# Swapping Residues in a Nanobody Against a Dam-Replacing Domain Protein

Target, a bacterial Dam-replacing domain protein: MEVEKRGWTLDVLQVVQSLGKMEFTLADVYAHAGSLAKLHPHNRHVRDKIRQQLQVLRDMGLLEFLGGGSYRLP

Starting binder, a nanobody, numbered in order from its first residue: QVQLVESGGGLVQAGDSLRLSCAASGRTFGIYDVGWFRQAPGKERERVASIEVIGGSTDYADSVKGRFTISRDNAKRTLYLQMNTLKPEDTAVYYCAAKWLSGRTYWGQGTQVTVSS

Folding the sequences together gives this model.
Amino acid sequence: MEVEKRGWTLDVLQVVQSLGKMEFTLADVYAHAGSLAKLHPHNRHVRDKIRQQLQVLRDMGLLEFLGGGSYRLP
Amino acid sequence: QVQLVESGGGLVQAGDSLRLSCAASGRTFGIYDVGWFRQAPGKERERVASIEVIGGSTDYADSVKGRFTISRDNAKRTLYLQMNTLKPEDTAVYYCAAKWLSGRTYWGQGTQVTVSS
């Protein structure tokens, strides 16, 4: 896994942890897009990257997609 | 504000096995780095075993490799430590821990394991 890819995945996971919710929405994560953009100044498509990383987390078994921009922790 | 409660400790003979459990109230273990630590009287707390959140890699202290196994059951919100071939040197208070990526660590209150020769 490339170092930058691990950094993005961990940063999005940290946001998910910070929400303190068993279920959350894409909008909940987008509220942190500014903070994520500061951590990754070379990425011009932060919201697309957030969605990408939520899929990575799902594929790792760290969250479930409920559909319609809703997510649940396992 | 996760509460972690260990159980399964006790007094056993050298060579015996014990299984420690750590229950997490209200939250899953699945999104945190988790581990077991121990502290013997007069010594610093040391890591015994851990599971990384990303990749699920396990790691063990050299002194317990091959004898101890860490595992978790996310459905039961429980972390386990299977301790086989116990030695008097394993005598300690055992703590479970969960670490947020922000750096905050939550500790259980500990369970005593005493291994007599």

The structures and the changes in binding described here are what a computational model predicts; none of them was observed in an experiment.

1. Trial 1. What's the likely effect of Y32F on the reference, meaning the best design so far, here the starting binder?
Result: Likely a loss in binding, so the reference stays. Y32 sits in the binder's CDR1 and lies against target Q17. The model gives no trustworthy placement for F32, so its contacts can't be read. The swap removes only a hydroxyl, which suggests that this polar group matters beside the polar Q17.

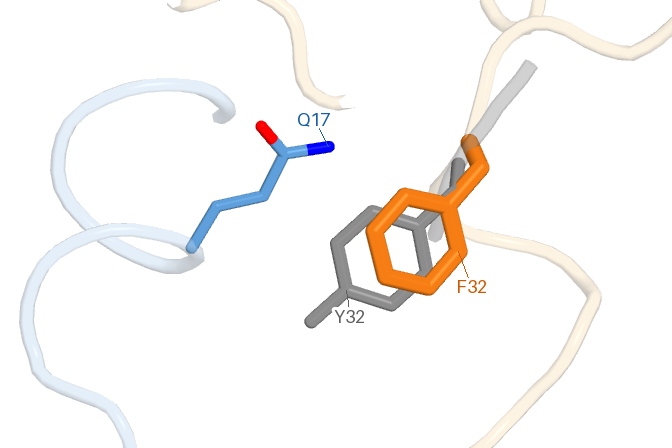
Close-up of Y32F with target Q17: old side chain gray, new one orange, target residue blue. Here and below, any dashes link polar atoms that lie close in one sampled model; a bond that most other predictions lack is treated as absent in the text.

2. Trial 2. Does G30A strengthen the binding of the binder to the target?
Result: Yes, predicted binding is stronger, and A30 joins the reference. Glycine at this CDR1 position has no side chain and only grazes target L62. The new alanine rests against target P74. A plausible reason is that its small methyl group adds a little nonpolar contact without needing much room.

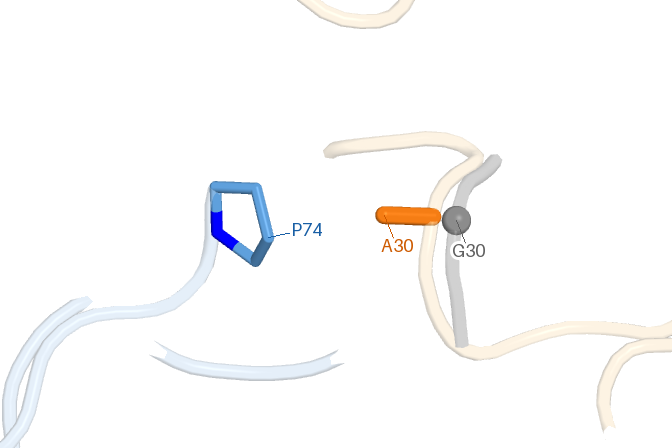
Close-up of G30A with target P74.

3. Trial 3. Explain whether the I31L variant gains or loses affinity for the target compared with the reference.
Result: It loses affinity by a wide margin in the prediction, and the reference stays. In CDR1, I31 nestles among target L13, Q17, L62 and L73, and its backbone hydrogen-bonds to Q17. L31 has no reliable modelled position. Both side chains are oily and equal in size, so the likely issue is shape: leucine branches at a different point.

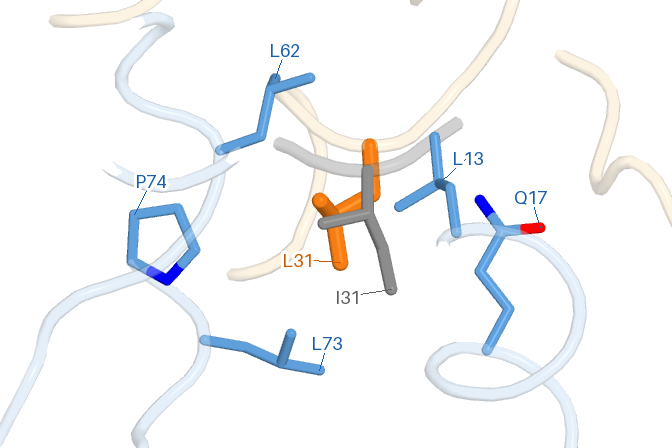
Close-up of I31L with target L13, Q17, L62, L73 and P74.

4. Trial 4. Evaluate the effect of V53N on the affinity of the binder for the target.
Result: Predicted affinity decreases sharply, and the swap is dropped. V53, in CDR2, presses against target L13 and L62, two greasy leucines. The model can't place N53 with confidence. Asparagine is polar, and burying it against leucines probably costs more than it returns.

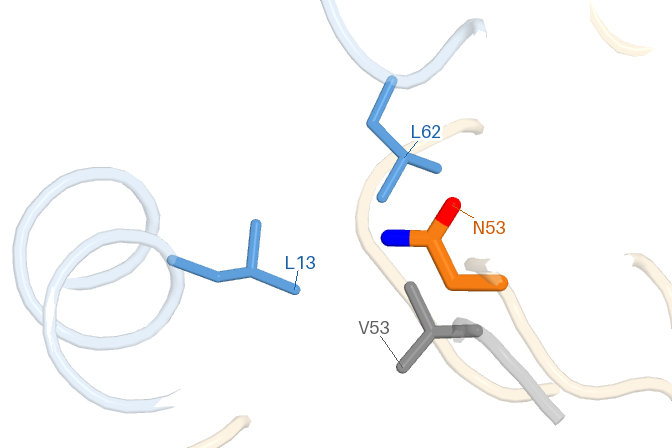
Close-up of V53N, laid onto the earlier design's pose, with target L13 and L62.

5. Trial 5. Is the variant carrying both G26D and Y32R predicted to strengthen or weaken binding to the target?
Result: Predicted to weaken it, and heavily; the reference is unchanged. Both positions are in CDR1. G26 only brushes target M22, while Y32 lies on target Q17. Neither D26 nor R32 gets a dependable position. The pair adds two charges and removes an aromatic ring, but the trial can't say which swap does the damage.

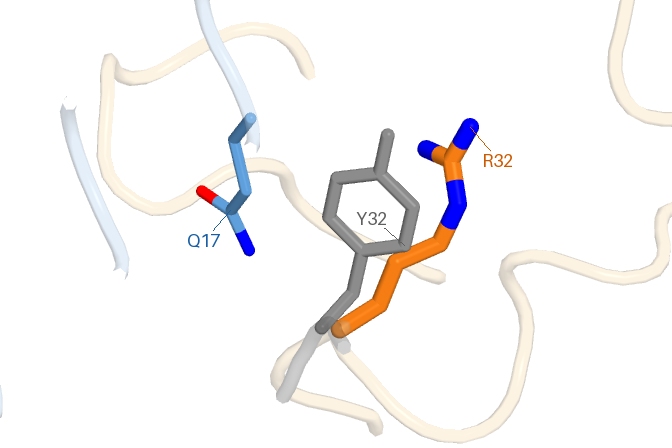
Close-up of Y32R, one of the two swaps, with target Q17.

6. Trial 6. After T28G, how well does this binder bind?
Result: Probably better than before, and G28 joins the reference. T28, in CDR1, touches target L73, and its side chain hydrogen-bonds to the backbone of target P74. G28 gives up both but forms a backbone-to-backbone hydrogen bond with P74. Nearby, the binder's R27 gains a salt bridge with target E64 and lies along target R72, although two like charges now sit close together. A30 loses its packing on P74. The opposite charges of R27 and E64 may account for the gain.

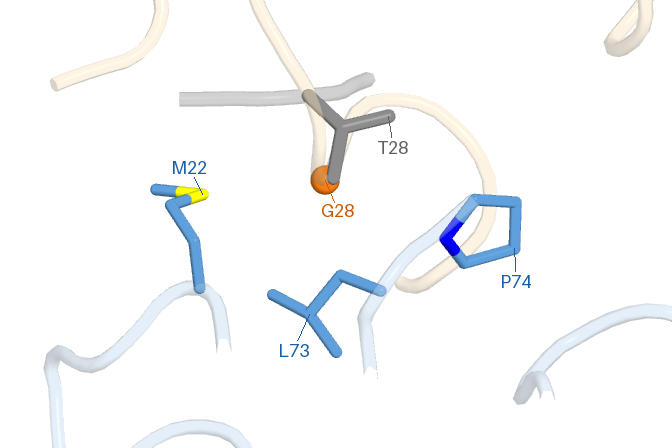
Close-up of T28G with target M22, L73 and P74.

7. Trial 7. What's the likely effect of F29P on the reference?
Result: Likely a large loss in binding, so F29 remains. This CDR1 phenylalanine has only a glancing contact with target P74, so lost contact is a poor explanation. The model finds no convincing position for P29. Proline stiffens the backbone, and that may disturb the shape of a loop whose neighbors do touch the target.

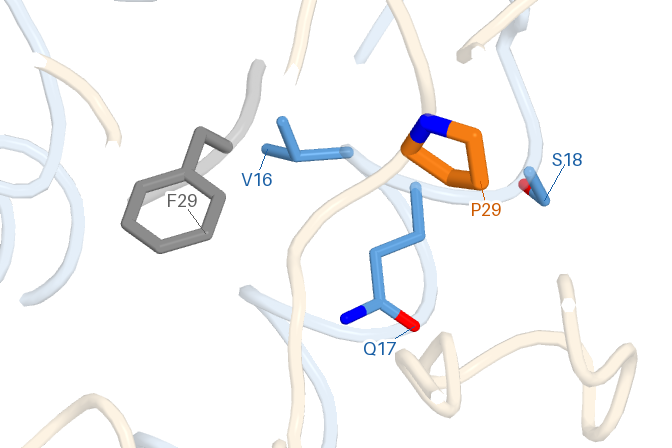
Close-up of F29P, laid onto the earlier design's pose, with target V16, Q17 and S18.

8. Trial 8. Does R104Q strengthen the binding of the binder to the target?
Result: No, predicted binding stays about the same, and the swap is not carried forward. R104 is in CDR3 but has no lasting contact with the target, and neither does Q104. Removing a positive charge here appears to matter little, as might be expected of a side chain that reaches nothing.

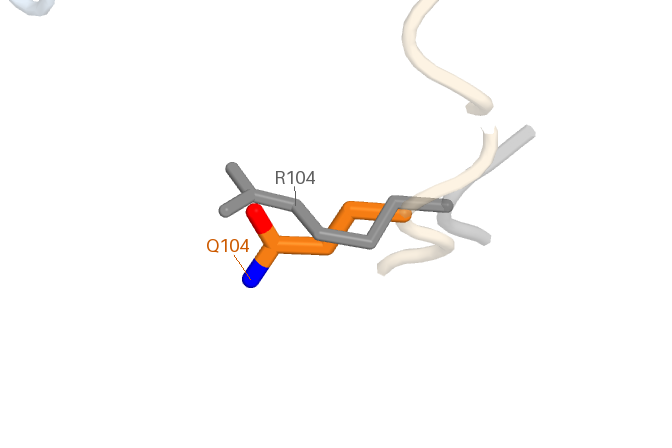
Close-up of R104Q, with no target residue near enough to be drawn.

9. Trial 9. Explain whether the variant with F29Y and Y32F together gains or loses affinity for the target compared with the reference.
Result: It loses a great deal of predicted affinity, and the reference stays. In CDR1, Y29 grazes target P74 just as F29 did. F32 keeps only a light touch on target Q17, where Y32 had packed. The binder's R27 also shifts, gaining target M22 and losing target L73. The loss at Q17 agrees with trial 1, but the pair can't be separated here.

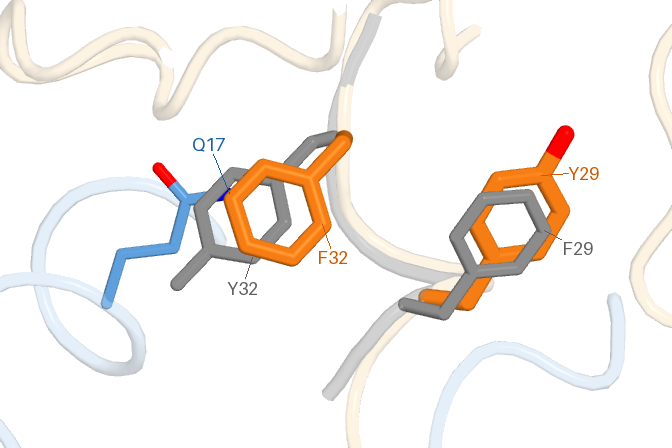
Close-up of F29Y and Y32F with target Q17.

10. Trial 10. Evaluate the effect of A30I on the affinity of the binder for the target.
Result: Predicted affinity decreases strongly, and A30 stays. A30 lightly touches target G61, L62 and P74. The larger I30 packs more firmly on P74, yet the binder's R27 loses its contact with target L73. More contact at one spot is evidently not enough; the extra bulk probably crowds this part of CDR1.

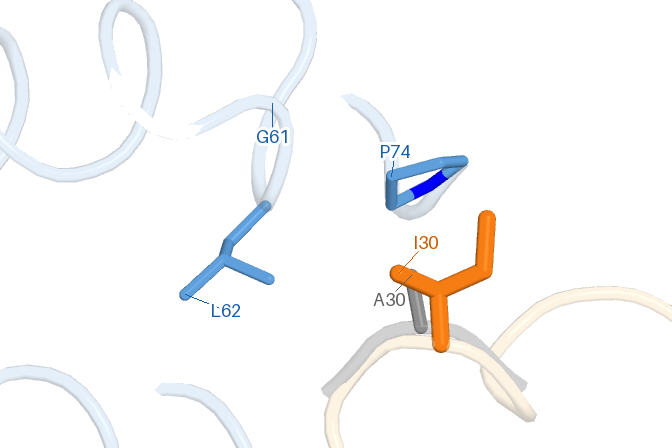
Close-up of A30I with target G61, L62 and P74.

11. Trial 11. Is the L101E variant predicted to strengthen or weaken binding to the target?
Result: Predicted to weaken it, so L101 stays. This CDR3 leucine packs on target L10, L13, Q14 and Q17, and its backbone hydrogen-bonds to Q17. E101 keeps only Q14, although the binder's R27 picks up target M22. A negative charge is a poor match for L10 and L13, which likely explains the loss.

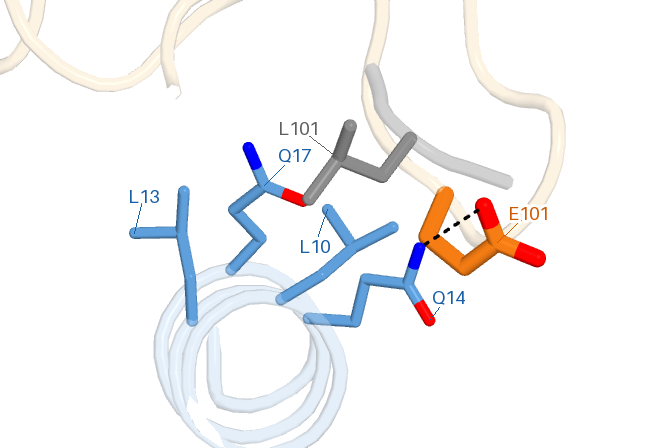
Close-up of L101E with target L10, L13, Q14 and Q17.

12. Trial 12. After R27Y, how well does this binder bind?
Result: Probably less well than before, and R27 is kept. In CDR1, R27 pairs with target E64, packs on target R72, L73 and P74, and hydrogen-bonds through its side chain to the backbone of L73. Y27 instead bonds to the backbone of target G20 and K21 and packs on K21, M22 and L73. It finds new partners, but an uncharged tyrosine can't replace the salt bridge to E64, a likely reason for the drop.

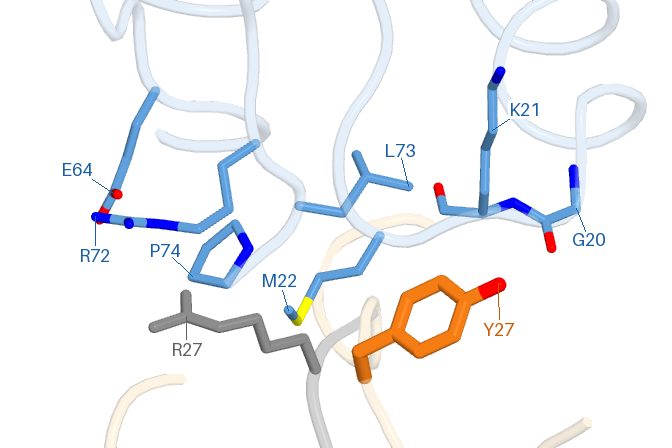
Close-up of R27Y with target G20, K21, M22, E64, R72, L73 and P74.

13. Trial 13. What's the likely effect of I54Y on the reference?
Result: Likely a large loss in binding, so I54 stays. I54, in CDR2, packs on target T9, L10, L13 and M60. Y54 keeps T9, L10 and M60, adds target R6 and loses L13, while the binder's W100 gains target S18. Tyrosine is bulkier and more polar than isoleucine, which may suit this oily patch poorly.

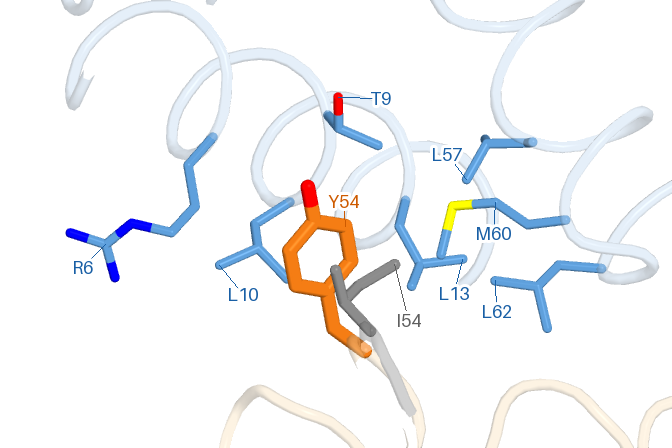
Close-up of I54Y with target R6, T9, L10, L13, L57, M60 and L62.

14. Trial 14. Does the pair G28T and W100L strengthen the binding of the binder to the target?
Result: No, predicted binding gets weaker, and neither swap is kept. T28, in CDR1, packs on target M22 and L73 and bonds to the backbone of target P74, while A30 regains P74. However, the binder's R27 loses both its salt bridge with target E64 and its packing on R72. In CDR3, L100 still packs on target Q17, as W100 did. The lost charge pairing may contribute, but the two swaps can't be told apart.

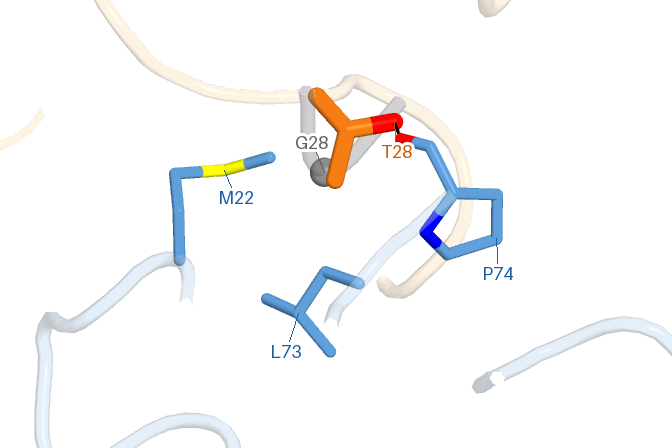
Close-up of G28T, one of the two swaps, with target M22, L73 and P74.

15. Trial 15. Explain whether the variant with G28Y and S102H gains or loses affinity for the target compared with the reference.
Result: It loses affinity, by a large predicted margin, and the reference stays. G28 holds target P74 backbone to backbone, and S102, in CDR3, skims target Q14 and Q17. Neither new side chain has a position worth trusting. Both are far larger than what they replace, so crowding is possible at either site.

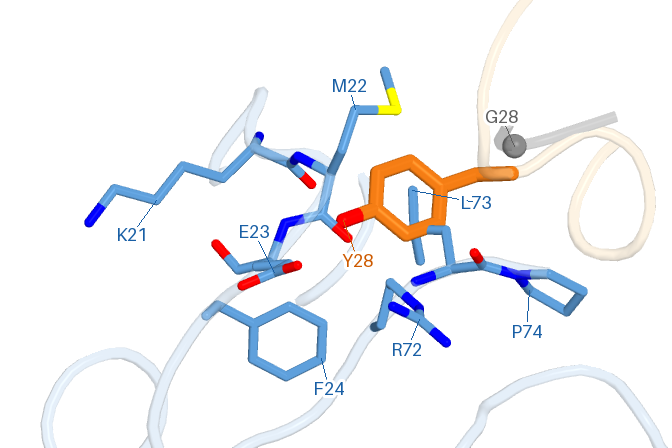
Close-up of G28Y, laid onto the earlier design's pose, with target K21, M22, E23, F24, R72, L73 and P74.

16. Trial 16. Evaluate the effect of L101Y on the affinity of the binder for the target.
Result: Predicted affinity decreases, so L101 stays again. Y101 keeps its packing on target L10 and Q14 and its backbone hydrogen bond to target Q17, but no longer packs on L13 or Q17. The binder's R27 gains target M22. The larger, flat ring probably fits less neatly among these residues than leucine does.

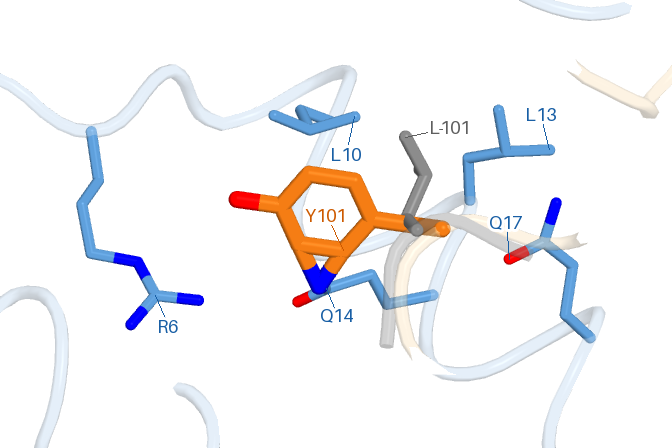
Close-up of L101Y with target R6, L10, L13, Q14 and Q17.

17. Trial 17. Is the S102N variant predicted to strengthen or weaken binding to the target?
Result: Predicted to weaken it, and S102 is kept. S102 merely skims target Q14 and Q17, and N102 has no steady contact. The larger changes are next door: L101 loses target L13 and its backbone hydrogen bond to Q17, and I54 loses target M60. The bulkier asparagine may be disturbing its neighbors.

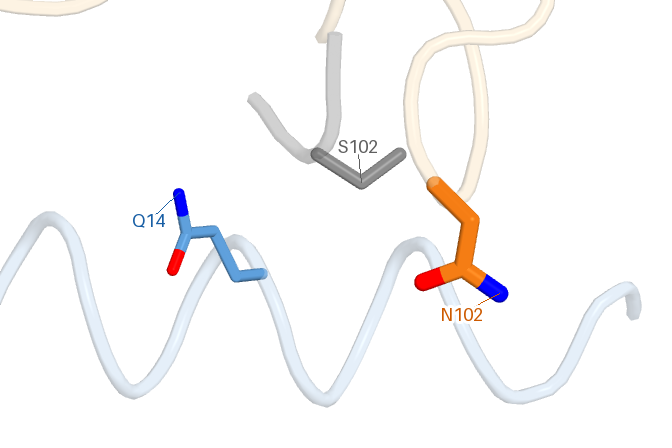
Close-up of S102N with target Q14.

18. Trial 18. After K99R and W100A together, how well does this binder bind?
Result: Probably much better than before, and both swaps join the reference. Both are in CDR3. Neither K99 nor R99 has a steady contact with the target, and both carry a positive charge. W100 packs on target Q17, whereas A100 scarcely reaches it. The contacts therefore don't explain the gain, and the pair leaves open which swap is responsible.

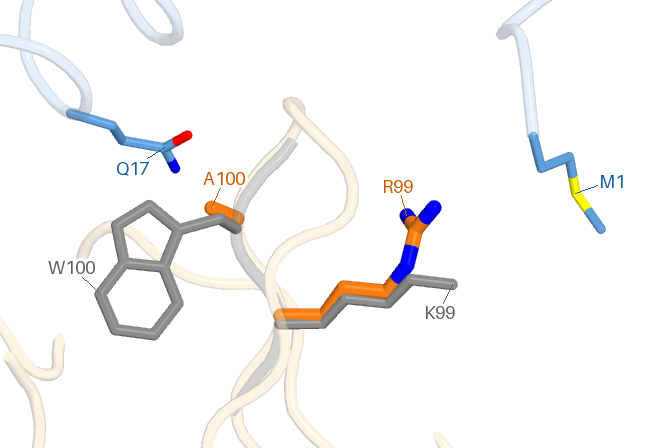
Close-up of K99R and W100A with target M1 and Q17.

19. Trial 19. What's the likely effect of G28W on the reference?
Result: Likely a large loss in binding, so G28 stays. W28 packs on target G20 and L73 but gives up the backbone hydrogen bond with target P74. The binder's R27 also loses its salt bridge with target E64 and its packing on R72. The big ring probably displaces more than it adds.

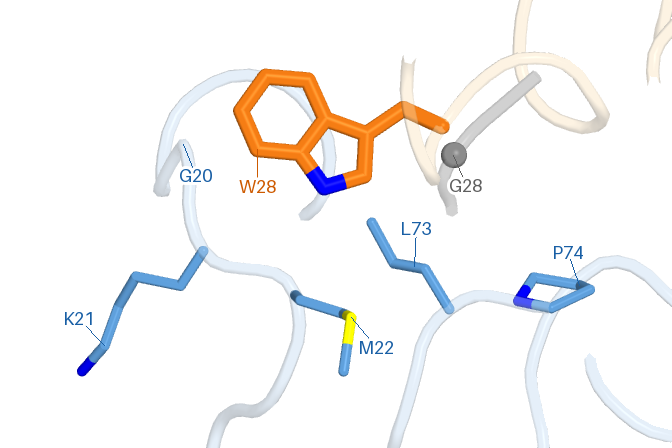
Close-up of G28W with target G20, K21, M22, L73 and P74.

The best design overall is the reference after trial 18, which carries T28G, G30A, K99R and W100A and is predicted to bind far better than the starting binder: QVQLVESGGGLVQAGDSLRLSCAASGRGFAIYDVGWFRQAPGKERERVASIEVIGGSTDYADSVKGRFTISRDNAKRTLYLQMNTLKPEDTAVYYCAARALSGRTYWGQGTQVTVSS

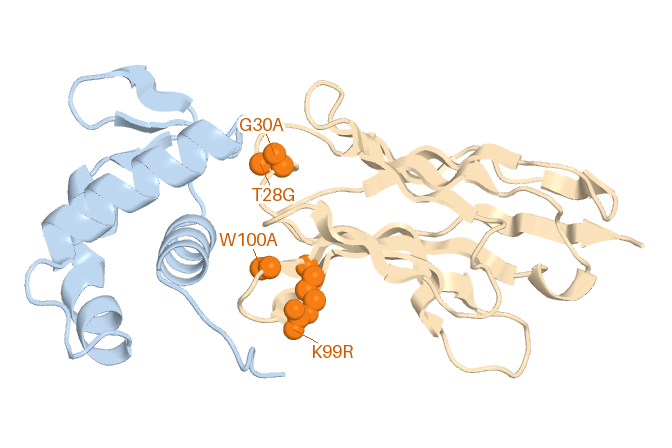
The whole final complex, target pale blue and binder pale orange, with the side chains that differ from the start as orange spheres.

What this target wants from a binder

The predictions favor an oily core. I31, V53, I54 and L101 of the binder cover target L10, L13, L62, L73 and M60, and every swap tried at these positions is predicted to weaken binding, whether polar, charged, aromatic or merely a different shape. Keep compact, nonpolar side chains there.

Around that core, position 27 favors arginine, which can pair with target E64. Position 32 favors tyrosine against target Q17; phenylalanine alone falls short there, while arginine was tried only alongside another swap. Position 28 favors glycine: tryptophan fails by itself, and threonine was the weaker choice in trial 6. Position 30 favors alanine over both glycine and isoleucine.

Avoid proline at 29 and asparagine at 102. Arginine at 99 with alanine at 100 is favored as a pair, for reasons the contacts don't show. Position 104 seems free to vary, at least between arginine and glutamine.